Shaping a minibinder against an ankyrin repeat protein

A tryptophan stands out on the helical face of the target, an ankyrin repeat domain-containing protein from Bacillota. From its broad ring, the site runs past a loop tyrosine to a patch bordered by lysines. The binder is a 76-residue minibinder that meets this surface with its second and third helices.

Target sequence: MSEQELKNLQIYIGKRNQNQTDEQVIDHIKKINDETPLTQEEWHKLIFPSCNNGQVEILKFVLSHIQSLNNVKEYMIHTVYGRNENINENRIVVLKEFIKYLTDNKEECLNETMINAGWFGETEIVKFLIKNGANKGYKNQNDLGLLECSERVEKQFKDSSLKEFLKNNQ

Starting binder: SMTAAERVEGARSVYRRLQEVRAAAEATDDPDELERLRDELWRLIDEFFALRSDDYDLNYEIIKEISGLRNLIAAK

The two are predicted to dock like this:
């Protein structure tokens, strides 16, 4: 497909305020693929918009067409980017899907994702990642750990939830 | 509030400034300069997330560049 047609499809998938169901979106992608099969590169480009709103059924459908999934860490980090408490349950469902693809570097990916979630004070996502094997004591190569994240979040966002979690779970 | 086009332009600016951080990090072994670059990287991360750009290809490249820069600076 053309570059512009692919960008339009990405926006269509990633928009929050559409009236289409996940099944209608999947059927649309199927029709496009039936007329002109998507390349592996084009399928990979649908992953990011499928993460945007916790659209796990769309994400699963896209992933089922991918022969070799790379950059799983980056997709997980994208999933936890920013403060958006209203969709945290959806983010966790997407993270569960990506965790299935982790192999030799699972702890590293979980740790890095945890620090990014912590940087934005997404305490429920941090708890989920620890439960799934992230190291609560991990500090990245910038010497940044959850404690440092909790102090930033309290100052920047007036949110003590991560700090309180860390105190109660020493 | 920002338009969608302004958000994409903001993301392009973040990407360019990340490339400047990369060039500076490659050019120095000074621990004080590397600490400054780490701080700048985190400021750019915050700016990127606040933008909420819908240019998903550019967003993917930005996330990859952030990850690569963390590794590059840490390897110093």
């Amino acid at each position: 497909m053309s570059e512009q047609e692919l960008k339009n499809l990405q926006i269509y998938i990633g928009k929050r305020n559409q009236n289409q169901t996940d099944e209608q979106v999947i059927d649309h992608i199927k029709k496009i693929n039936d007329e002109t099969p998507l390349t592996q590169e084009e399928w990979h480009k649908l992953i990011f918009p499928s993460c945007n709103n916790g659209q796990v059924e769309i994400l699963k459908f896209v992933l089922s067409h991918i022969q070799s999934l790379n950059n799983v860490k980056e997709y997980m980090i994208h999933t936890v980017y920013g403060r958006n408490e209203n969709i945290n349950e959806n983010r966790i469902v997407v993270l569960k899907e990506f965790i299935k693809y982790l192999t030799d570097n699972k702890e590293e990916c979980l740790n890095e994702t945890m620090i990014n979630a912590g940087w934005f004070g997404e305490t429920e996502i941090v708890k989920f990642l620890i439960k799934n094997g992230a190291n609560k004591g991990y500090k990245n190569q910038n010497d940044l750990g959850l404690l440092e994240c909790s102090e930033r979040v309290e100052k920047q966002f007036k949110d003590s939830s991560l700090k309180e979690f860390l105190k109660n779970n020493q | 509030s920002m338009t969608a086009a302004e958000r994409v332009e903001g993301a392009r600016s973040v990407y360019r400034r990340l490339q400047e951080v990369r060039a500076a990090a490659e050019a120095t072994d000074d621990p004080d300069e590397l600490e400054r670059l780490r701080d700048e990287l985190w400021r750019l991360i915050d700016e990127f997330f606040a933008l909420r750009s819908d240019d998903y290809d550019l967003n993917y490249e930005i996330i990859k560049e952030i990850s690569g820069l963390r590794n590059l600076i840490a390897a110093k």

Structures and binding effects alike are computed, not measured, and may be mistaken. Each design is made from, and compared with, the best so far, called the parent. Mutations always refer to the binder.

The first design carries F49->N in helix 2, where the phenylalanine packs against target Y81 and F120. The modelled interface improves greatly, and this design becomes the parent. The asparagine hydrogen-bonds to Y81, and the binder shifts so that its W42 meets target F120 and Q156. A compact polar group probably suits the tyrosine and allows this new seating.

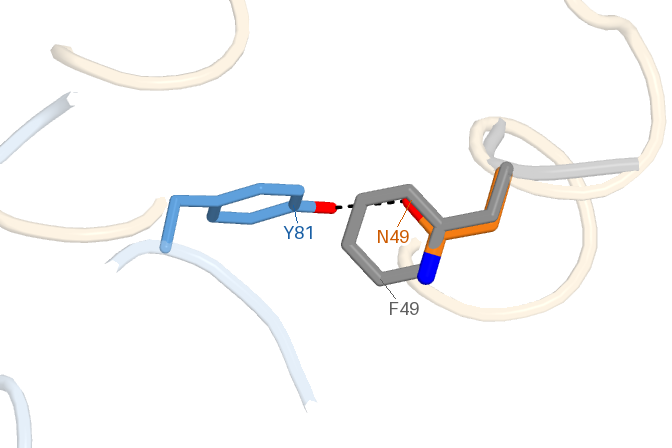
F49->N beside target Y81, with the old binder laid onto the new pose, the old side chain gray, the new one orange and target residues blue. These views use one predicted model apiece and draw its polar contacts as dashes; only those that persist from model to model count as bonds in the text.

Y60->H and I66->K come together in helix 3. The tyrosine lies against target F48, Y75 and H78, and the isoleucine against Y81. The pair is predicted to impair binding severely. H60 loses target H78, K66 trades Y81 for a hydrogen bond to target N116, and the binder moves. Either loss of packing could be responsible.

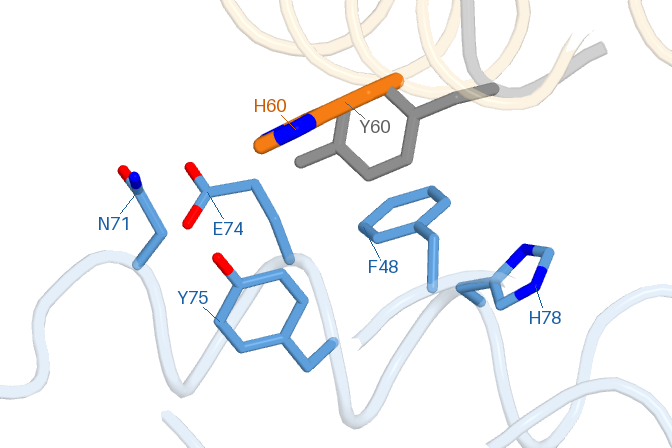
Y60->H with target F48, N71, E74, Y75 and H78.

R70->S shortens a helix 3 arginine that hydrogen-bonds to target N116 and rests on W119 and L144. The modelled interface deteriorates sharply. Serine bonds to target N142 instead, in a shifted pose. It presumably lacks the length to combine a polar contact with packing on the tryptophan.

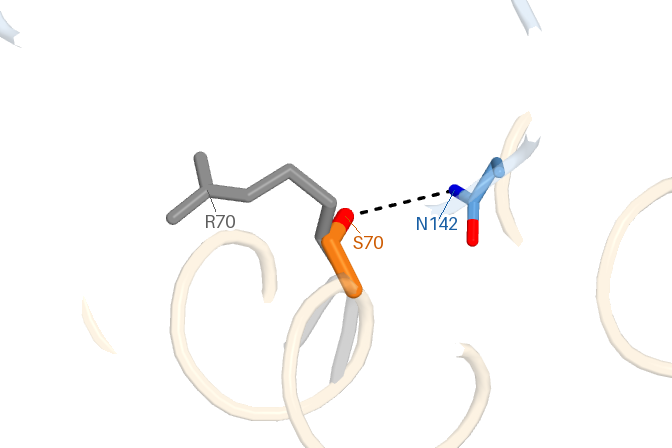
R70->S near target N142, with the old binder laid onto the new pose.

Next door, N71->S replaces an asparagine hydrogen-bonded to target N140. Predicted binding suffers heavily. The serine only grazes target Q141, and binder W42 leaves target F120 and Q156 as the pose changes. The lost bond may help hold this parent in place.

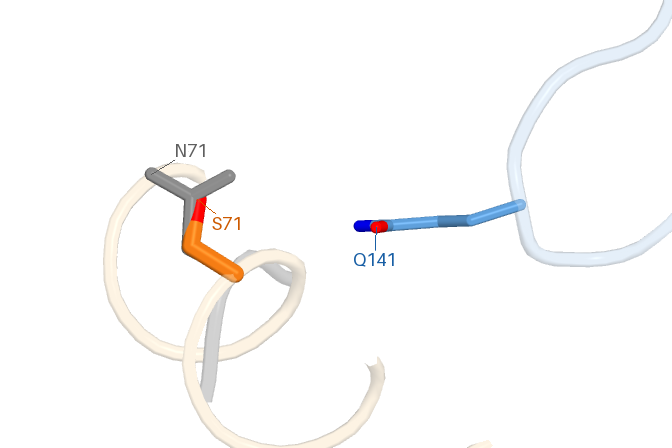
N71->S near target Q141, with the old binder laid onto the new pose.

F48->I removes a helix 2 ring from target Y81, while Y60->D removes another from target F48, Y75 and H78. Here the modelled interface deteriorates greatly. I48 hardly reaches Y81, D60 keeps only target F48, and the binder shifts. Lost aromatic packing is a likely cause, though the mutations cannot be separated.

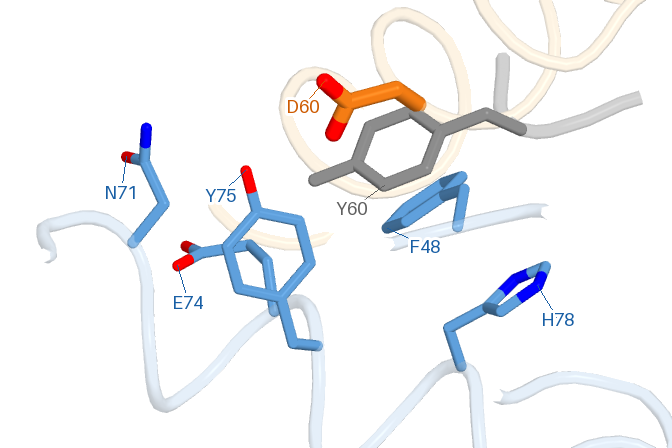
Y60->D with target F48, N71, E74, Y75 and H78.

E26->R alters a helix 1 residue with no lasting target contact, and S67->F replaces a helix 3 serine hydrogen-bonded to target N116. Together they are predicted to improve binding, and both pass into the new parent. F67 settles among target I77, Y81, N116, W119 and F120, while binder D55 gains a salt bridge to target K7. Filling a largely hydrophobic hollow is a plausible reason, since R26 stays out of contact, but neither mutation is tested alone.

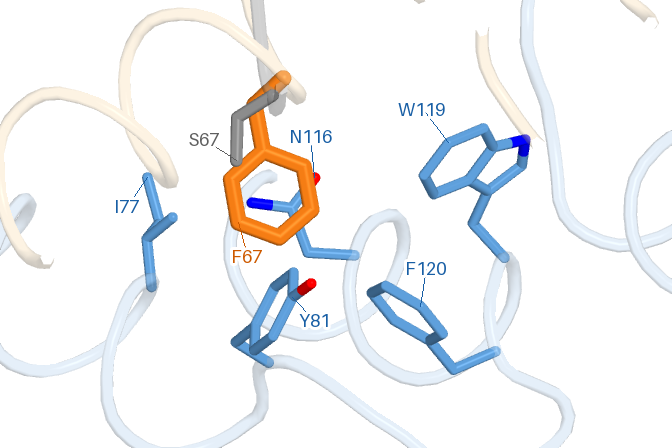
S67->F among target I77, Y81, N116, W119 and F120.

Y56->H changes a tyrosine early in helix 3 that packs on target Q10, I11, G14, F48, P49 and N52. The modelled interface is essentially unchanged, and the parent stays. Histidine retains Q10, F48 and P49, so a smaller flat ring seems sufficient.

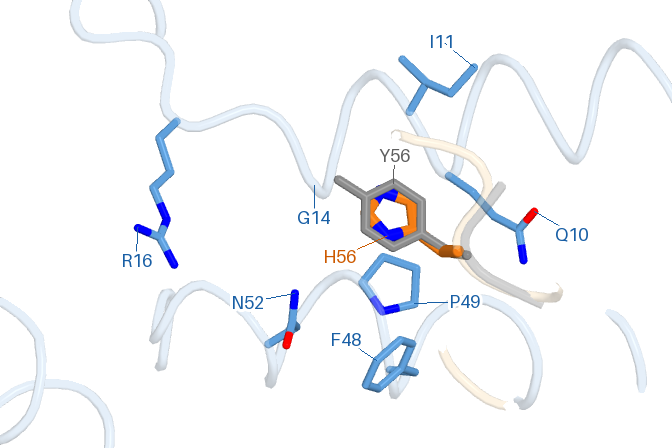
Y56->H with target Q10, I11, G14, F48, P49 and N52.

Y56->M puts a flexible chain in place of the same tyrosine. This is predicted to impair binding greatly. Methionine keeps only target Q10 and P49, and binder Y60 loses its packing on target Y75 and its backbone hydrogen bond to H78. Given the histidine result, ring shape probably matters more than hydrophobicity.

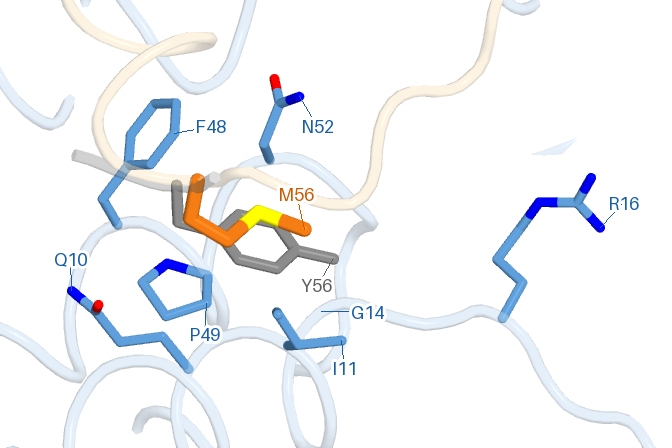
Y56->M with target Q10, I11, G14, F48, P49 and N52.

N49->L replaces the asparagine bonded to target Y81, and F67->G removes the ring from the hollow beside W119. A steep deterioration of the modelled interface follows. Leucine packs on target Y81 and G82 without a hydrogen bond, and glycine makes no stable contact. Both the missing bond and the empty hollow may contribute.

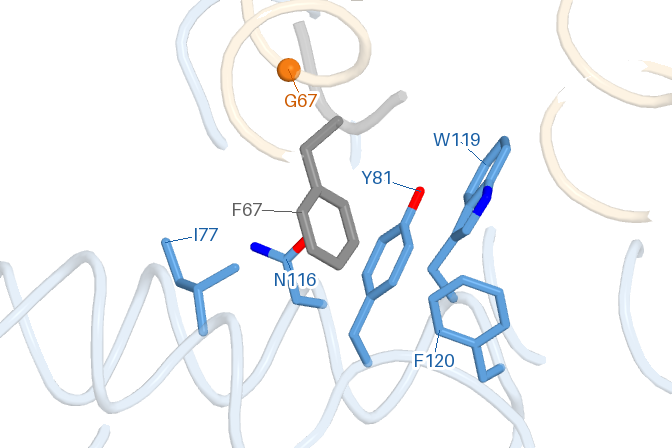
F67->G with target I77, Y81, N116, W119 and F120.

In helix 2, R38->Y changes an arginine with no persistent contact, and W42->F shrinks a ring lying on target W119, F120, Q156 and F157. Predicted binding holds about level, so neither is carried forward. F42 loses F120, but Y38 hydrogen-bonds to target W119 and packs on it and R152, while binder E35 forms salt bridges with target R152 and K155. Gains and losses may cancel.

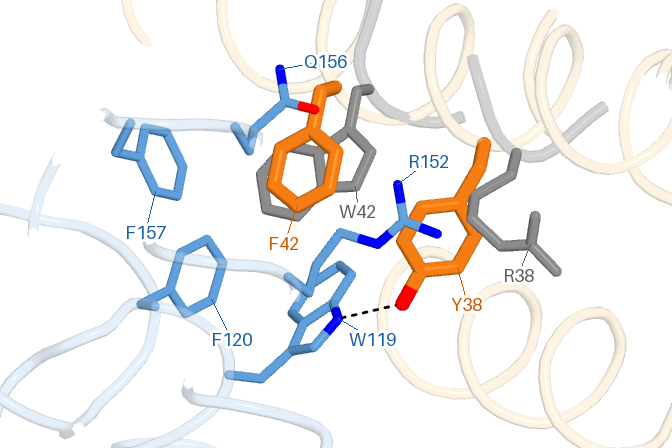
W42->F and R38->Y with target W119, F120, R152, Q156 and F157.

I63->L alters a helix 3 residue set against target F48, H78 and Y81, and R70->G removes the arginine spanning target N116, W119 and L144. The modelled interface deteriorates badly. Leucine keeps its neighbours and adds target E74 and I77, but glycine merely brushes N142, and the pose shifts. The earlier serine result makes loss of the arginine the likelier cause.

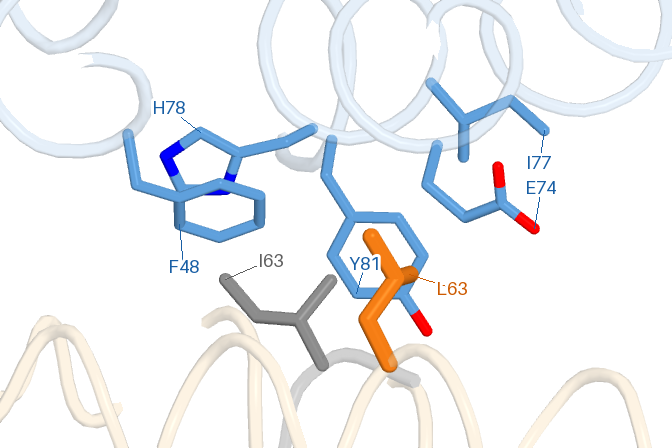
I63->L with target F48, E74, I77, H78 and Y81.

N49->G takes away the side chain that bonds to and packs on target Y81. The mutation is predicted to impair binding. Glycine holds no contact, and the salt bridge from binder D55 to target K7 disappears. Asparagine therefore seems to offer more than just being smaller than phenylalanine.

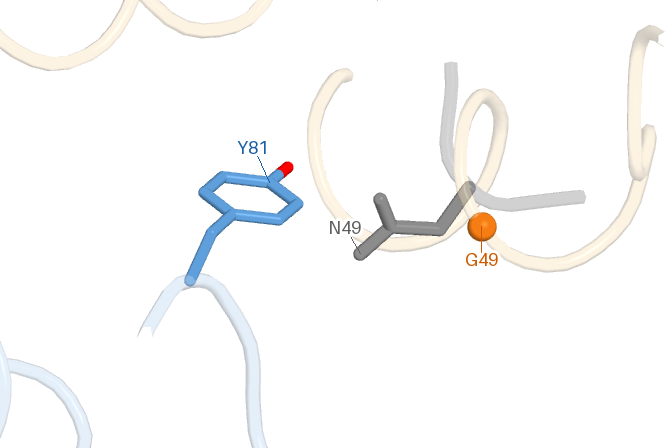
N49->G beside target Y81.

I63->N makes the contact with target F48, H78 and Y81 polar, and N71->S changes a residue that now only skims target N140 and N142. The modelled interface deteriorates markedly. N63 bonds to the backbone of target E74 but loses H78 and Y81, S71 has no regular partner, and the binder moves. Poorer packing is plausible, although N71->S was also costly alone in an earlier parent.

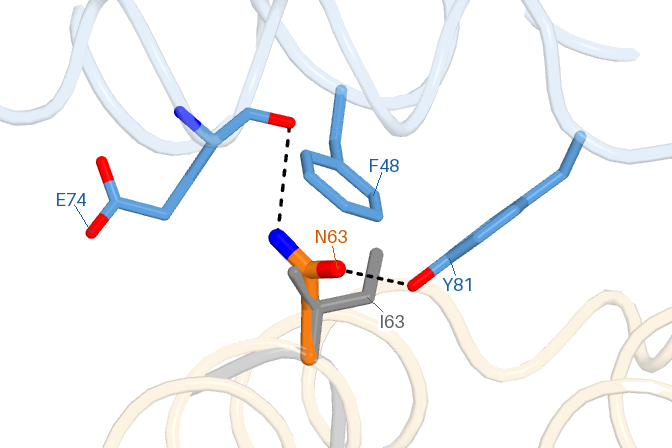
I63->N with target F48, E74 and Y81, the old binder laid onto the new pose.

N49->K exchanges the amide bonded to target Y81 for a long, charged chain. A large impairment of binding is predicted. Lysine bonds to the backbone of target R83 instead, binder F67 loses Y81, and binder R52 comes near the like charge of target R16. The position appears to prefer a short polar group that engages Y81 directly.

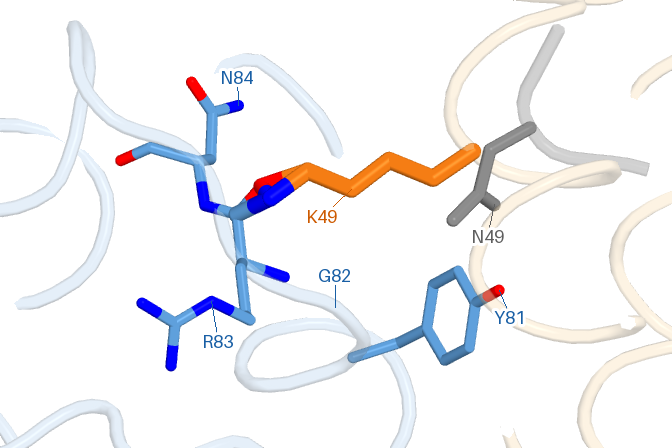
N49->K with target Y81, G82, R83 and N84.

R52->G changes a loop residue without a consistent contact, and F67->P replaces the ring among target I77, Y81, N116, W119 and F120. The modelled interface deteriorates severely. Neither new residue holds the target, and binder N49 loses its bond to Y81 as the pose shifts. Proline likely empties the hollow and strains helix 3, though the glycine may contribute.

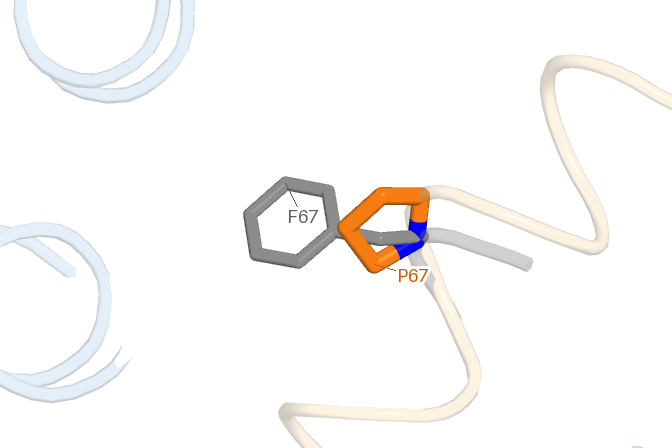
F67->P, with the old binder laid onto the new pose and no target residue close enough to draw.

Early in helix 3, D57->Q replaces an aspartate that hydrogen-bonds to target Q10 and forms a salt bridge with K45. Predicted binding is impaired. Glutamine keeps neither partner, and binder Y56 loses target I11 and F48. The cause could be the lost charge or the extra length.

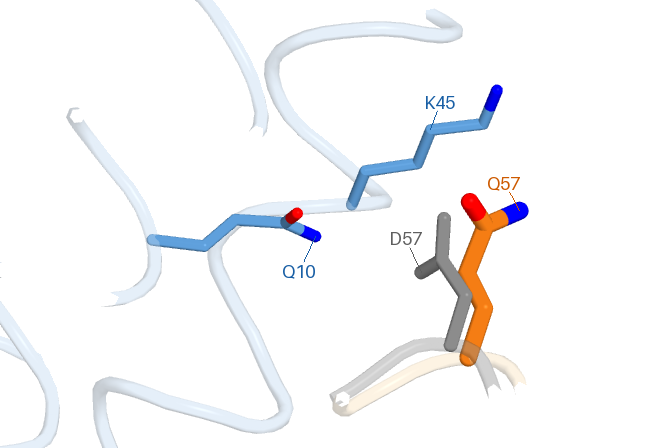
D57->Q with target Q10 and K45.

Y56->F removes the hydroxyl from the ring near target Q10 and P49, while I63->G strips the side chain from target F48, H78 and Y81. The pair causes a large deterioration of the modelled interface. F56 keeps all the tyrosine's packing, whereas G63 scarcely meets H78 and Y81, and binder N49 loses Y81. Suspicion falls mainly on the glycine.

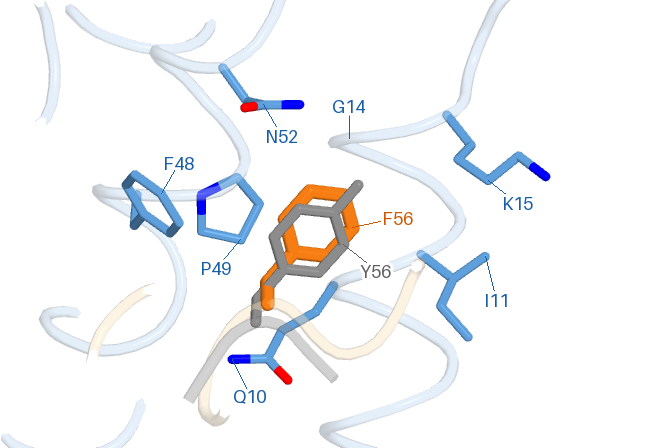
Y56->F with target Q10, I11, G14, F48, P49 and N52.

D57->N neutralizes the aspartate paired with target Q10 and K45 while preserving its size. The modelled interface barely changes, and the parent is retained. Asparagine loses K45 but keeps the hydrogen bond to Q10. Set against glutamine, this suggests that length and the Q10 bond matter more than charge.

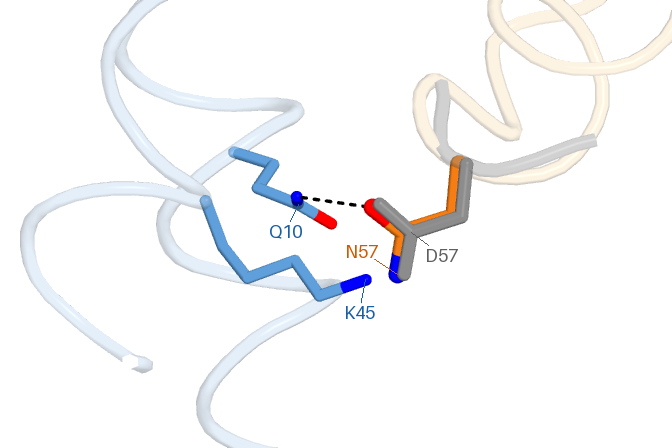
D57->N with target Q10 and K45.

The best design overall carries E26->R, F49->N and S67->F. Its interface is confidently modelled, and it is predicted to bind far better than the start.

Final binder: SMTAAERVEGARSVYRRLQEVRAAARATDDPDELERLRDELWRLIDEFNALRSDDYDLNYEIIKEIFGLRNLIAAK

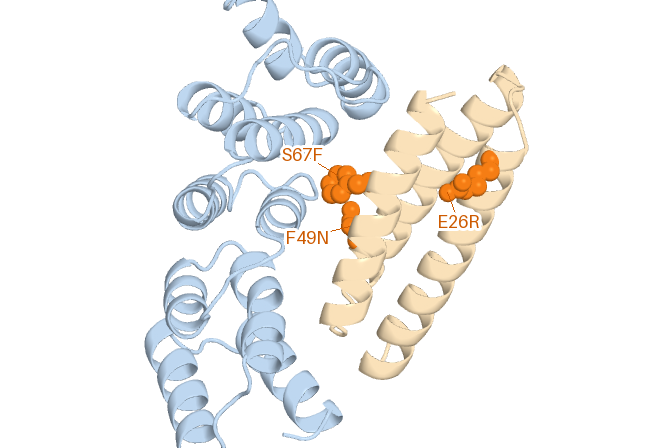
The final complex, with the target pale blue, the binder pale orange and side chains that differ from the start as orange spheres.

The predictions favor a binder that surrounds target Y81 and W119. Single mutations support a short polar asparagine at binder position 49 for Y81, and a long arginine at 70 for N116 and W119. Toward target Q10, they favor a flat ring at 56, tyrosine or histidine, and a short hydrogen-bonding residue at 57, aspartate or asparagine. Paired mutations suggest, less firmly, phenylalanine at 67 to fill the hollow, a hydrophobic side chain at 63, and aromatic rings at 42, 48 and 60.

The models disfavor phenylalanine, lysine or glycine at 49, methionine at 56, glutamine at 57, and serine at 70 or 71. Glycine at 63, 67 or 70 and proline at 67 also appear best avoided, although each was tried only alongside another mutation.